# Tuning a nanobody against a thioredoxin-like protein

The target is a thioredoxin-like fold domain-containing protein from Ignavibacterium.

Target sequence: MDLTLIVKDNCDACLRVEKALIKLADKRKEIILTVVNIKDLPQPKTQICPALFVNQELYSYGDFNEDKLIAYLQKQYDNGACKNAVYKSN

Starting nanobody, numbered sequentially along the chain: QVQLVESGGGLVQPGGSLRLSCVASGFTNGFGEMNWFRQAPGKEREFVAGVLRLNNLTYYADSVKGRFTVSRDDAKNTVYLQMNSLKPEDTGVYYCKRPGSLLRDDLWGQGTQVTVSS

In silico complex, binder last:
């Protein structure tokens, strides 16, 4: 399960979400967590931070509900992603 | 112990090619993003290219688009920079960087020298 979090500087919600996701990834070895600061992207994929992507698809903006995320990740893991459509940004 | 080690630099004539490697070691879950920066003498480090695990997205500074290609080999924990059509202004020390986050610092390699000269 690939989680990508896009954050920005001086963003309290970004800090809260990064902390929570680091803790989640520490508990769950199947999670690969990547955190990217929007300043490091010359063409950002979003203007709203924090932005959380799950398996290359936008999942949420802002704070998230941990229990809902865990349930969503479990469904994605169990289903094995039968549809392999890949969203490409321009 | 996490670290990044660049290699493949050298002296080349204008119009020539070089392939740089960045080997990442000590990463238990791999890495999500890797960037290349360069620093010419007397100048600040500048972004060159990057690759993100998300959709294997690549992005480039305008000065290198069409000439440089970044790629990744996750089995070898390695990122490559293929540099074609090299120009004297491409001269500098090339660094790989694993960008930090709000809670983690940037990680830099030691750099590899690229010199493009007649």
């Amino acid at each position: 399960m690939d989680l990508t979090l896009i954050v920005k500087d001086n963003c309290d919600a970004c800090l809260r979400v990064e902390k929570a996701l680091i803790k989640l990834a520490d508990k769950r070895k199947e999670i690969i967590l990547t955190v990217v600061n929007i300043k490091d992207l010359p063409q950002p994929k979003t203007q709203i931070c924090p932005a959380l992507f799950v398996n290359q698809e936008l999942y949420s903006y802002g704070d998230f509900n941990e229990d809902k995320l865990i349930a969503y990740l479990q469904k994605q893991y169990d289903n094995g992603a039968c549809k392999n459509a890949v969203y490409k940004s321009n | 112990q996490v670290q990044l080690v660049e290699s493949g630099g050298g002296l080349v004539q204008p119009g020539g090619s070089l392939r740089l490697s960045c080997v990442a070691s000590g990463f238990t879950n791999g890495f999500g993003e890797m960037n290349w920066f360069r620093q010419a003498p007397g100048k600040e480090r500048e972004f060159v290219a990057g690759v993100l695990r998300l959709n294997n997205l690549t992005y480039y500074a305008d000065s290198v688009k069409g000439r440089f290609t970044v790629s990744r080999d996750d089995a070898k924990n390695t990122v490559y920079l293929q540099m074609n059509s090299l120009k004297p202004e491409d001269t500098g020390v090339y660094y790989c960087k694993r960008p930090g986050s709000l809670l983690r610092d940037d990680l830099w390699g030691q750099g590899t020298q690229v010199t493009v000269s007649s």

The structures here are computed, and every effect on binding is a prediction rather than a measurement.

## 1. L54F and L103R

Together, L54F and L103R are a large predicted loss for binding. In the starting design, our first baseline, Leu54 of the CDR2 loop rests against the target's Thr4, Lys45, Phe53 and Gln56. Leu103 of CDR3 lies along a target helix, touching Leu15, Glu18, Lys19 and Ile22. The candidate has no reliable bound structure, so contacts cannot tell us which substitution is responsible. Neither is kept.

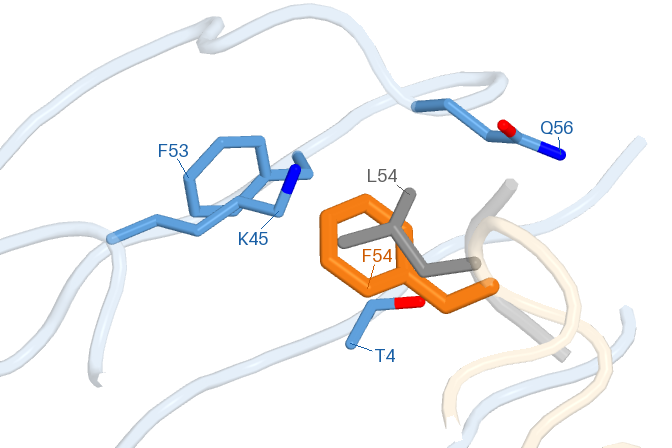
L54F beside target Thr4, Lys45, Phe53 and Gln56, with the old side chain gray, the new one orange and target residues blue. These views use one predicted model apiece and draw its polar contacts as dashes; a bond that most other predictions lack is treated as absent in the text.

## 2. L103W

Modelled engagement of the target by the L103W variant wanes sharply. Tryptophan replaces a leucine that both covers the helix and hydrogen-bonds through its backbone to target Glu18. The larger ring may be awkward in this version of CDR3, but the binder's placement is too uncertain to show why. The baseline stands.

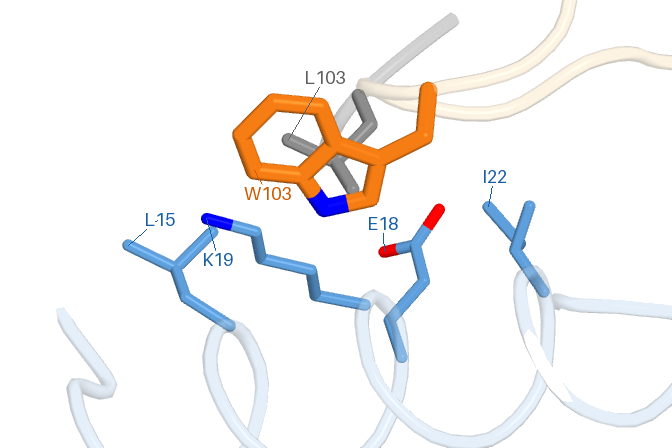
L103W with target Leu15, Glu18, Lys19 and Ile22.

## 3. L57T

L57T in the binder is expected to leave affinity roughly intact. This CDR2 leucine only grazes target Lys45, as does the smaller, more polar threonine, so there is probably little to gain or lose. Leu57 stays.

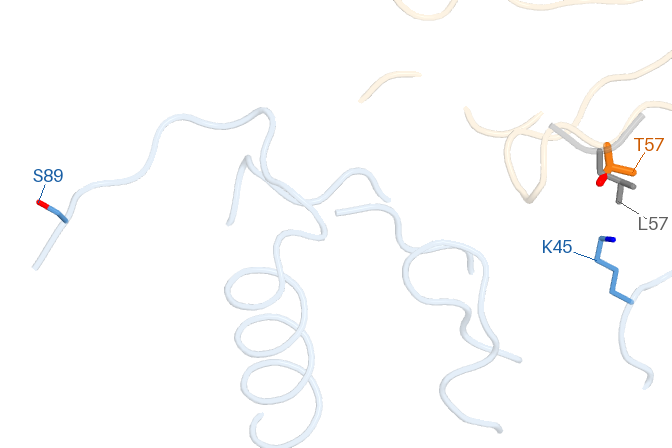
L57T near target Lys45 and Ser89.

## 4. N55F and D105G

With N55F and D105G, the binder is predicted to hold the target more firmly. In CDR2, Asn55 leaned on target Gln56. Phe55 keeps that contact, reaches target Phe53 and forms a backbone hydrogen bond to Gln56. Elsewhere, binder Asn29 gains a hydrogen bond to the backbone of target Arg28, and the backbone of binder Arg53 gains one to Gln56.

Position 105 in CDR3 makes no lasting contact either way. The new ring is thus the likelier contributor, though this pair alone cannot prove it. Both substitutions enter the baseline.

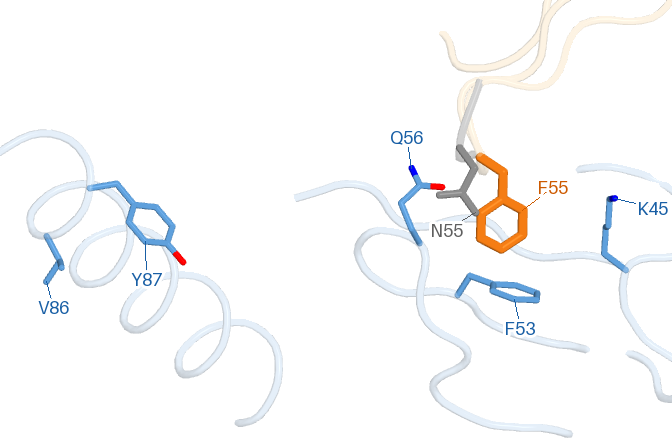
N55F among target Lys45, Phe53, Gln56, Val86 and Tyr87.

## 5. L54W, G100S and L103P

The combination of L54W, G100S and L103P is a heavy loss for computed binding. It replaces two well-packed binder leucines and a CDR3 glycine that brushes target Val35. Proline has no backbone NH to donate, which could cost position 103 its bond to target Glu18. Without a dependable model of the complex, that remains a guess, and all three are dropped.

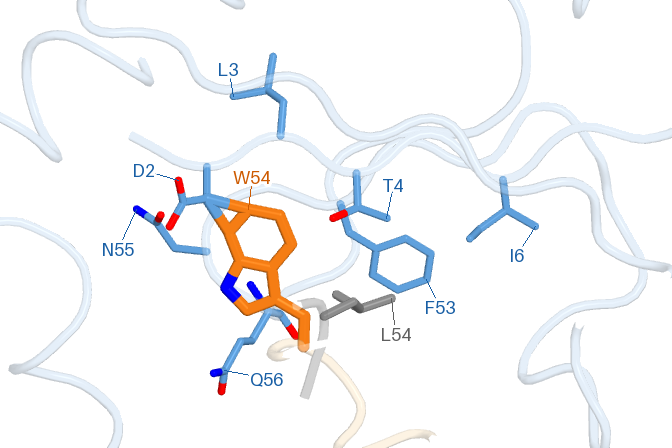
L54W with nearby target residues, including Thr4, Ile6, Phe53 and Gln56.

## 6. F55N

Predicted engagement weakens in the F55N variant. Asparagine retains the backbone bond to target Gln56 but gives up the ring's packing against Phe53 and Gln56. Binder Asn29 also loses its bonds to target Arg28 and Ile31, and binder Arg53 its bond to Gln56. Because Gly105 is still present, this reversal isolates a benefit from Phe55, which remains in the baseline.

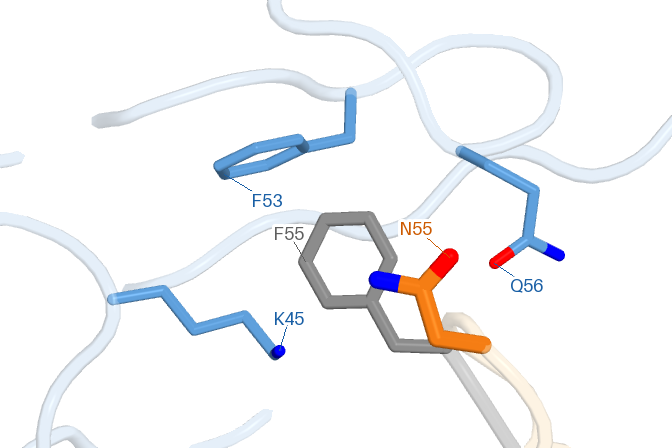
F55N beside target Lys45, Phe53 and Gln56.

## 7. R53I, L54F and F55Y

R53I, L54F and F55Y in CDR2 are expected to lower affinity greatly. Arg53 formed a salt bridge with target Asp2 and lay against Ile32, whereas uncharged Ile53 finds no stable partner. Phe54 still touches the leucine's neighbors, but Tyr55 moves to target Leu41 and Lys45.

The whole binder shifts, losing contacts with target Arg28, Val36 and Pro42. The missing salt bridge is a plausible cause, although it is not tested separately. The baseline is unchanged.

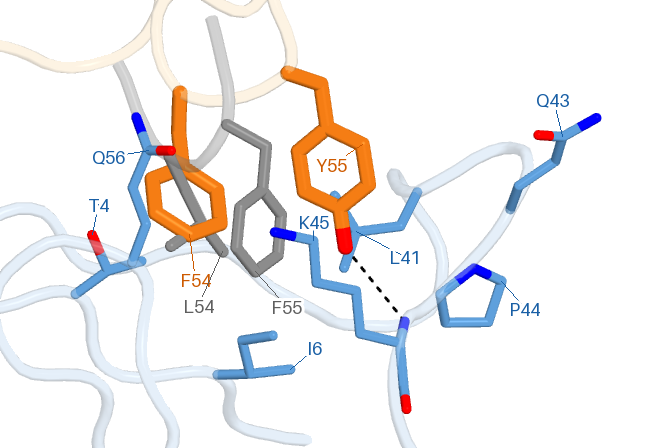
L54F and F55Y with target residues including Thr4, Leu41, Lys45 and Gln56.

## 8. F55Y

With F55Y alone, the modelled binder holds the target about as firmly. Tyrosine gives up contact with target Phe53 but stays against Gln56 and adds a hydrogen bond to its backbone. The trade appears even, suggesting that tyrosine by itself does not account for the previous result. Phe55 is retained.

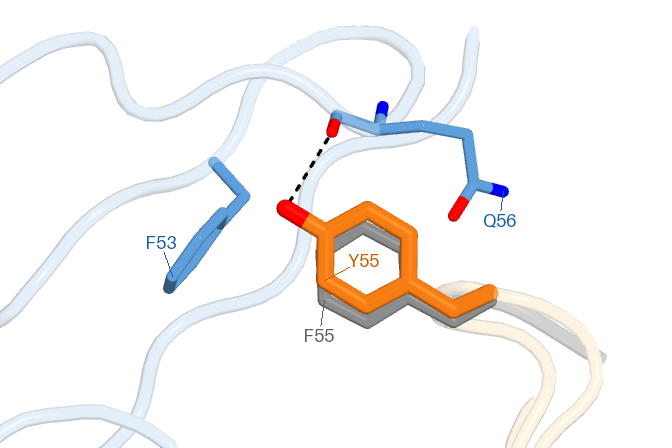
F55Y next to target Phe53 and Gln56.

## 9. F31I

F31I is essentially binding-neutral in the prediction. Phe31 in CDR1 only skims target Ile32, and isoleucine makes no consistent contact. Binder Leu52 also comes away from target Val36 at no evident cost. The ring seems to add little, but the substitution is not carried forward.

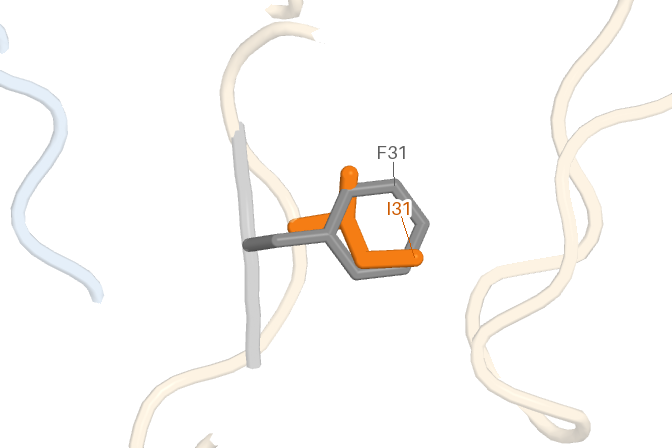
F31I, with no target residue close enough to be drawn.

## 10. F55N and L103W

Computed engagement by the variant carrying F55N and L103W falls steeply. It removes the ring beside target Phe53 and Gln56 while enlarging the side chain facing the helix. No trustworthy bound arrangement emerges to explain the result, though each substitution has already fared poorly alone. Both are discarded.

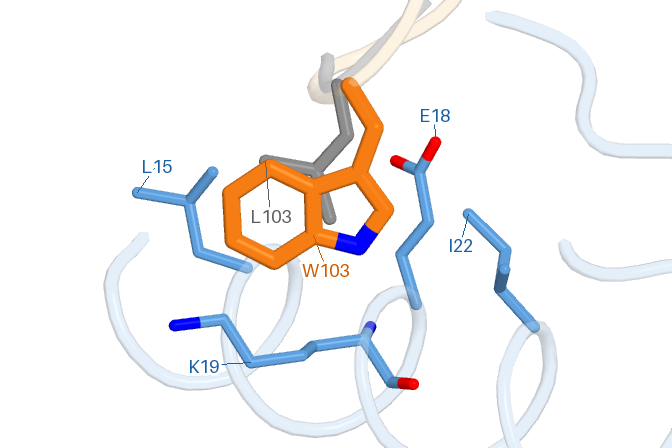
L103W, with the variant laid onto the earlier design's pose, beside target Leu15, Glu18, Lys19 and Ile22.

## 11. F31L, G32H and Y59D

F31L, G32H and Y59D are expected to reduce affinity. In CDR1, Leu31 makes no regular contact, while His32 settles against target Ile32 and Thr34, where glycine scarcely reached Thr34. In CDR2, Asp59 touches target Pro42 as tyrosine did.

Meanwhile, binder Asn29 loses its bonds to the backbone of target Ala25 and Arg28. Replacing glycine may disturb CDR1, or charged aspartate may suit the nonpolar proline less well. The effects cannot be separated, and the baseline stays.

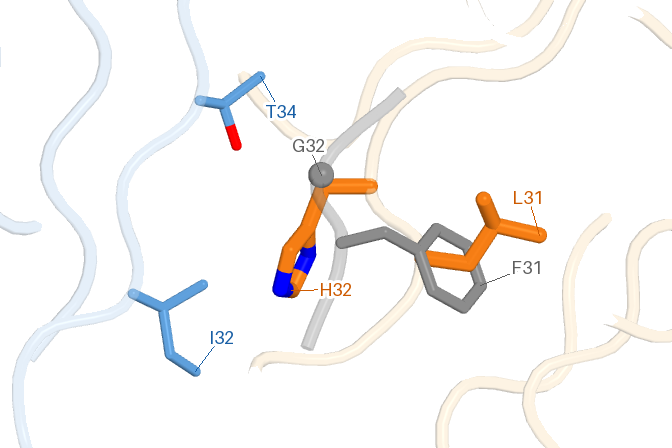
G32H and F31L near target Ile32 and Thr34.

## 12. F55H

With F55H, the predicted hold on the target is about the same. Histidine leaves target Phe53, remains against Gln56, and adds hydrogen bonds to Lys45 and the Gln56 backbone. These may offset the bonds lost from binder Asn29 to target Arg28 and from binder Arg53 to Gln56. Phe55 stays, but the site apparently accepts several flat rings, polar ones included.

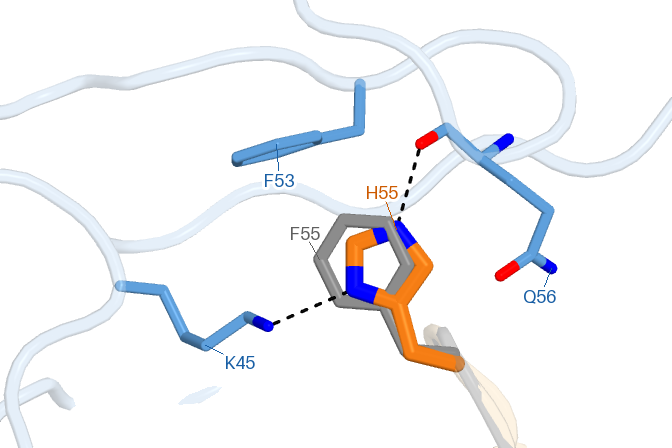
F55H with target Lys45, Phe53 and Gln56.

## 13. F55I and L102F

F55I with L102F is a major predicted loss for binding. Leu102 in CDR3 nestles among target Val7, Cys14 and Leu15, and phenylalanine keeps only Leu15 of these. Ile55 trades packing against target Phe53 and Gln56 for Lys45. Both positions retain their backbone hydrogen bonds.

Binder Arg104 gains a bond to the backbone of target Leu33, but binder Asn29 loses those to Ala25 and Arg28. A poorer shape match at either substituted site could be responsible, and neither change is kept.

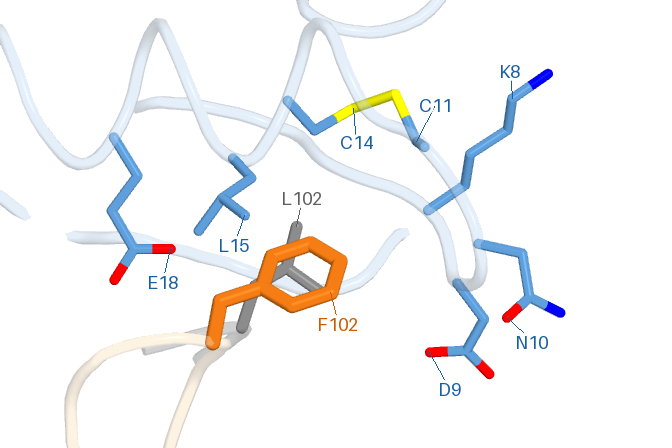
L102F with target residues including Cys11, Cys14, Leu15 and Glu18.

## 14. L54N

Engagement by the L54N variant is predicted to wane. Asparagine hydrogen-bonds to target Thr4 and the Gln56 backbone and reaches Asp2, but loses leucine's contact with Phe53. The backbone bonds from binder Arg53 and Phe55 to Gln56 disappear, as does binder Glu33's contact with target Val36.

Burying an amide means stripping away its water, and the new bonds may not repay both that cost and the lost contacts. Leu54 remains.

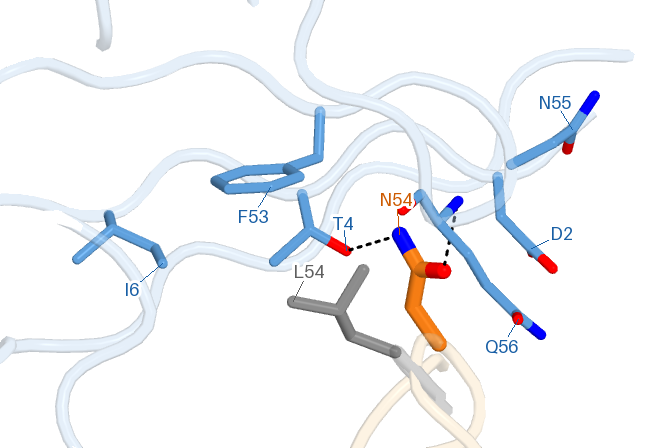
L54N amid target residues including Asp2, Thr4, Phe53 and Gln56.

## 15. E33Y

E33Y in the binder is expected to raise affinity. Glu33 in CDR1 touched only target Val36. Tyrosine spreads across Val36, Asp40 and Leu41 and hydrogen-bonds to the Asp40 backbone. Binder Tyr59 now reaches Leu41 and binder Pro99 reaches Asp40, although binder Asn29 loses its bonds to target Ala25, Arg28 and Ile31.

A broad, neutral ring probably suits this partly greasy patch better than a negative charge near Asp40. Tyr33 joins the baseline.

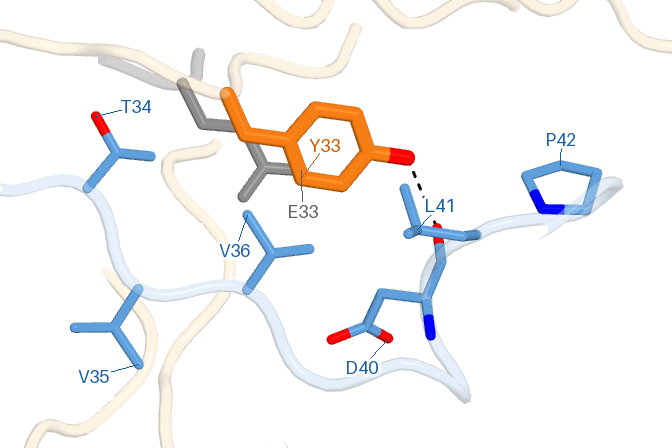
E33Y with target residues including Val36, Asp40, Leu41 and Pro42.

## 16. Y33L and L103R

With Y33L and L103R, the binder is modelled as holding the target less firmly. Leu33 reaches target Val36 but no longer Asp40 or Leu41. Arg103 keeps the backbone bond to target Glu18 and most of the helix contacts, yet loses nonpolar Leu15. Reduced packing at either site could explain the decline, and the baseline stands.

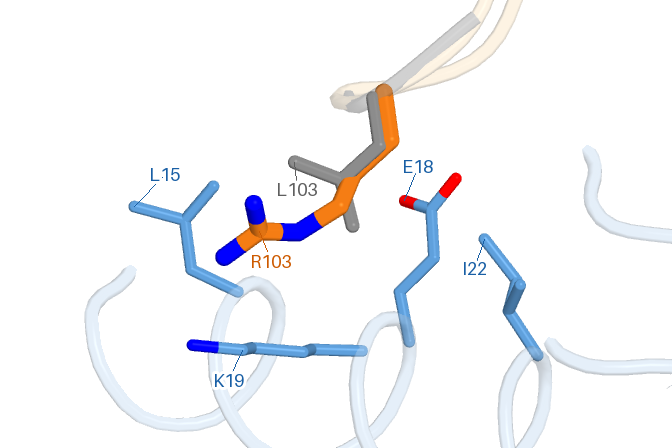
L103R beside target Leu15, Glu18, Lys19 and Ile22.

## 17. Y33F

Y33F is close to neutral for predicted binding. Phenylalanine still covers target Val36, Asp40 and Leu41 but lacks the hydrogen bond to Asp40. Contacts from binder Phe55 to target Lys45 and from binder Pro99 to Asp40 also lapse. The ring therefore seems to matter more than its hydroxyl. Tyr33 is kept.

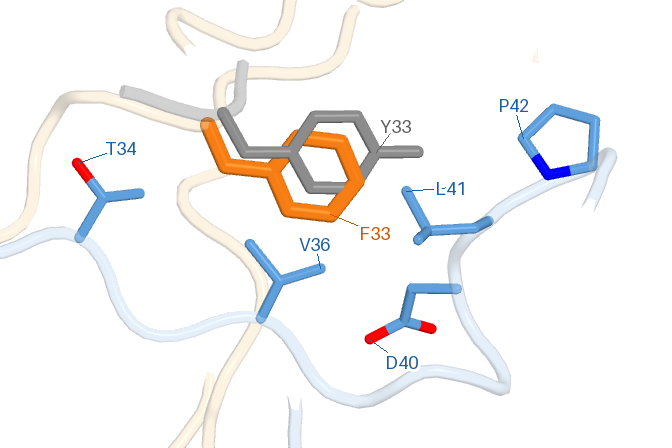
Y33F near target Thr34, Val36, Asp40, Leu41 and Pro42.

## 18. L57P

Computed engagement by the L57P variant persists almost unchanged. Binder Leu57 now rests against target Lys45, and proline does the same. Together with the earlier threonine, this suggests a tolerant position. The baseline keeps leucine.

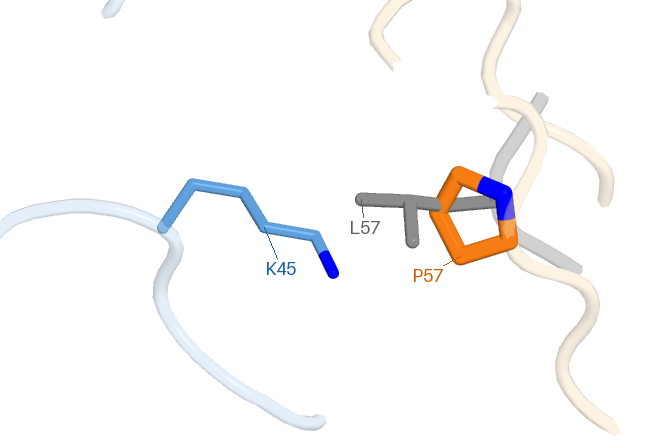
L57P next to target Lys45.

## 19. P99V, L103W and G105P

P99V, L103W and G105P in CDR3 are expected to raise affinity. Val99 touches target Asp40 as proline did, and position 105 still has no persistent contact. Trp103 lies on target Leu15, Glu18 and Lys19, keeps the backbone bond to Glu18 and adds a hydrogen bond to the Leu15 backbone, while giving up Ile22. Binder Asn29 regains bonds to target Ala25 and Ile31.

Since L103W fared badly before, context appears decisive. Removing one proline and adding another may reshape the loop to accommodate the ring, and Tyr33 is now present too. No candidate separates these effects. All three substitutions are carried forward.

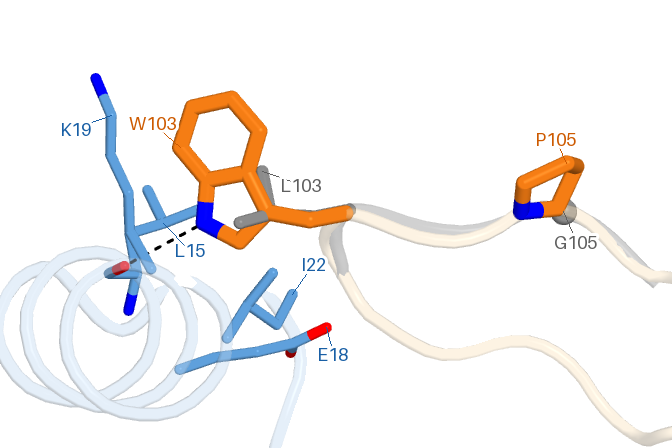
L103W and G105P with target Leu15, Glu18, Lys19 and Ile22.

## The resulting design

Candidate 19 is the best overall, with predicted binding far better than that of the starting nanobody. It differs from the start by E33Y, N55F, P99V, L103W and D105P.

Final sequence: QVQLVESGGGLVQPGGSLRLSCVASGFTNGFGYMNWFRQAPGKEREFVAGVLRLFNLTYYADSVKGRFTVSRDDAKNTVYLQMNSLKPEDTGVYYCKRVGSLWRPDLWGQGTQVTVSS

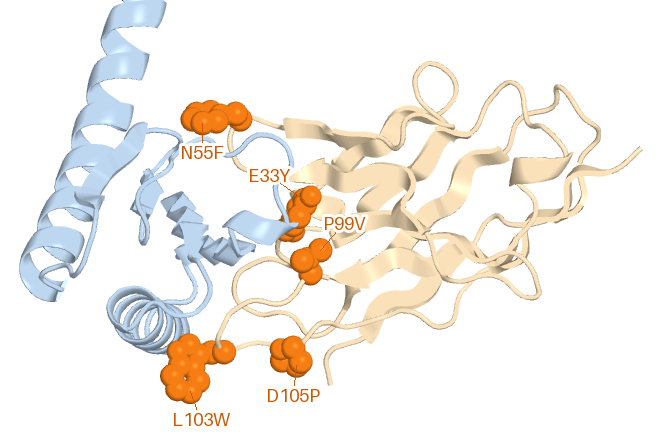
The final complex, with the target pale blue, the binder pale orange and side chains that differ from the start as orange spheres.

## What this target wants from a binder

The predictions favor aromatic rings at binder positions 33 and 55: tyrosine or phenylalanine over target Val36, Asp40 and Leu41, and phenylalanine, tyrosine or histidine beside target Gln56. They also favor nonpolar Leu54 against target Thr4 and Phe53. Arg53, paired with target Asp2, and Leu102, among target Val7, Cys14 and Leu15, look worth preserving, though both were changed only in combinations.

In the final model, binder Ser101 and the backbone at positions 102 and 103 hydrogen-bond to target Glu18, while binder Asn29 bonds to the target's backbone. Position 103 appears to prefer a hydrophobic side chain along the helix: leucine, or tryptophan in the company of Tyr33, Val99 and Pro105. Binder positions 31 and 57 seem more forgiving.

The predictions argue against asparagine at 54 or 55, glutamate at 33, and placing Trp103 in a loop that still has Pro99. They also caution against chasing hydrogen bonds at the expense of packing, since Asn54 makes new ones and fares worse, while Phe33 gives one up at little predicted cost.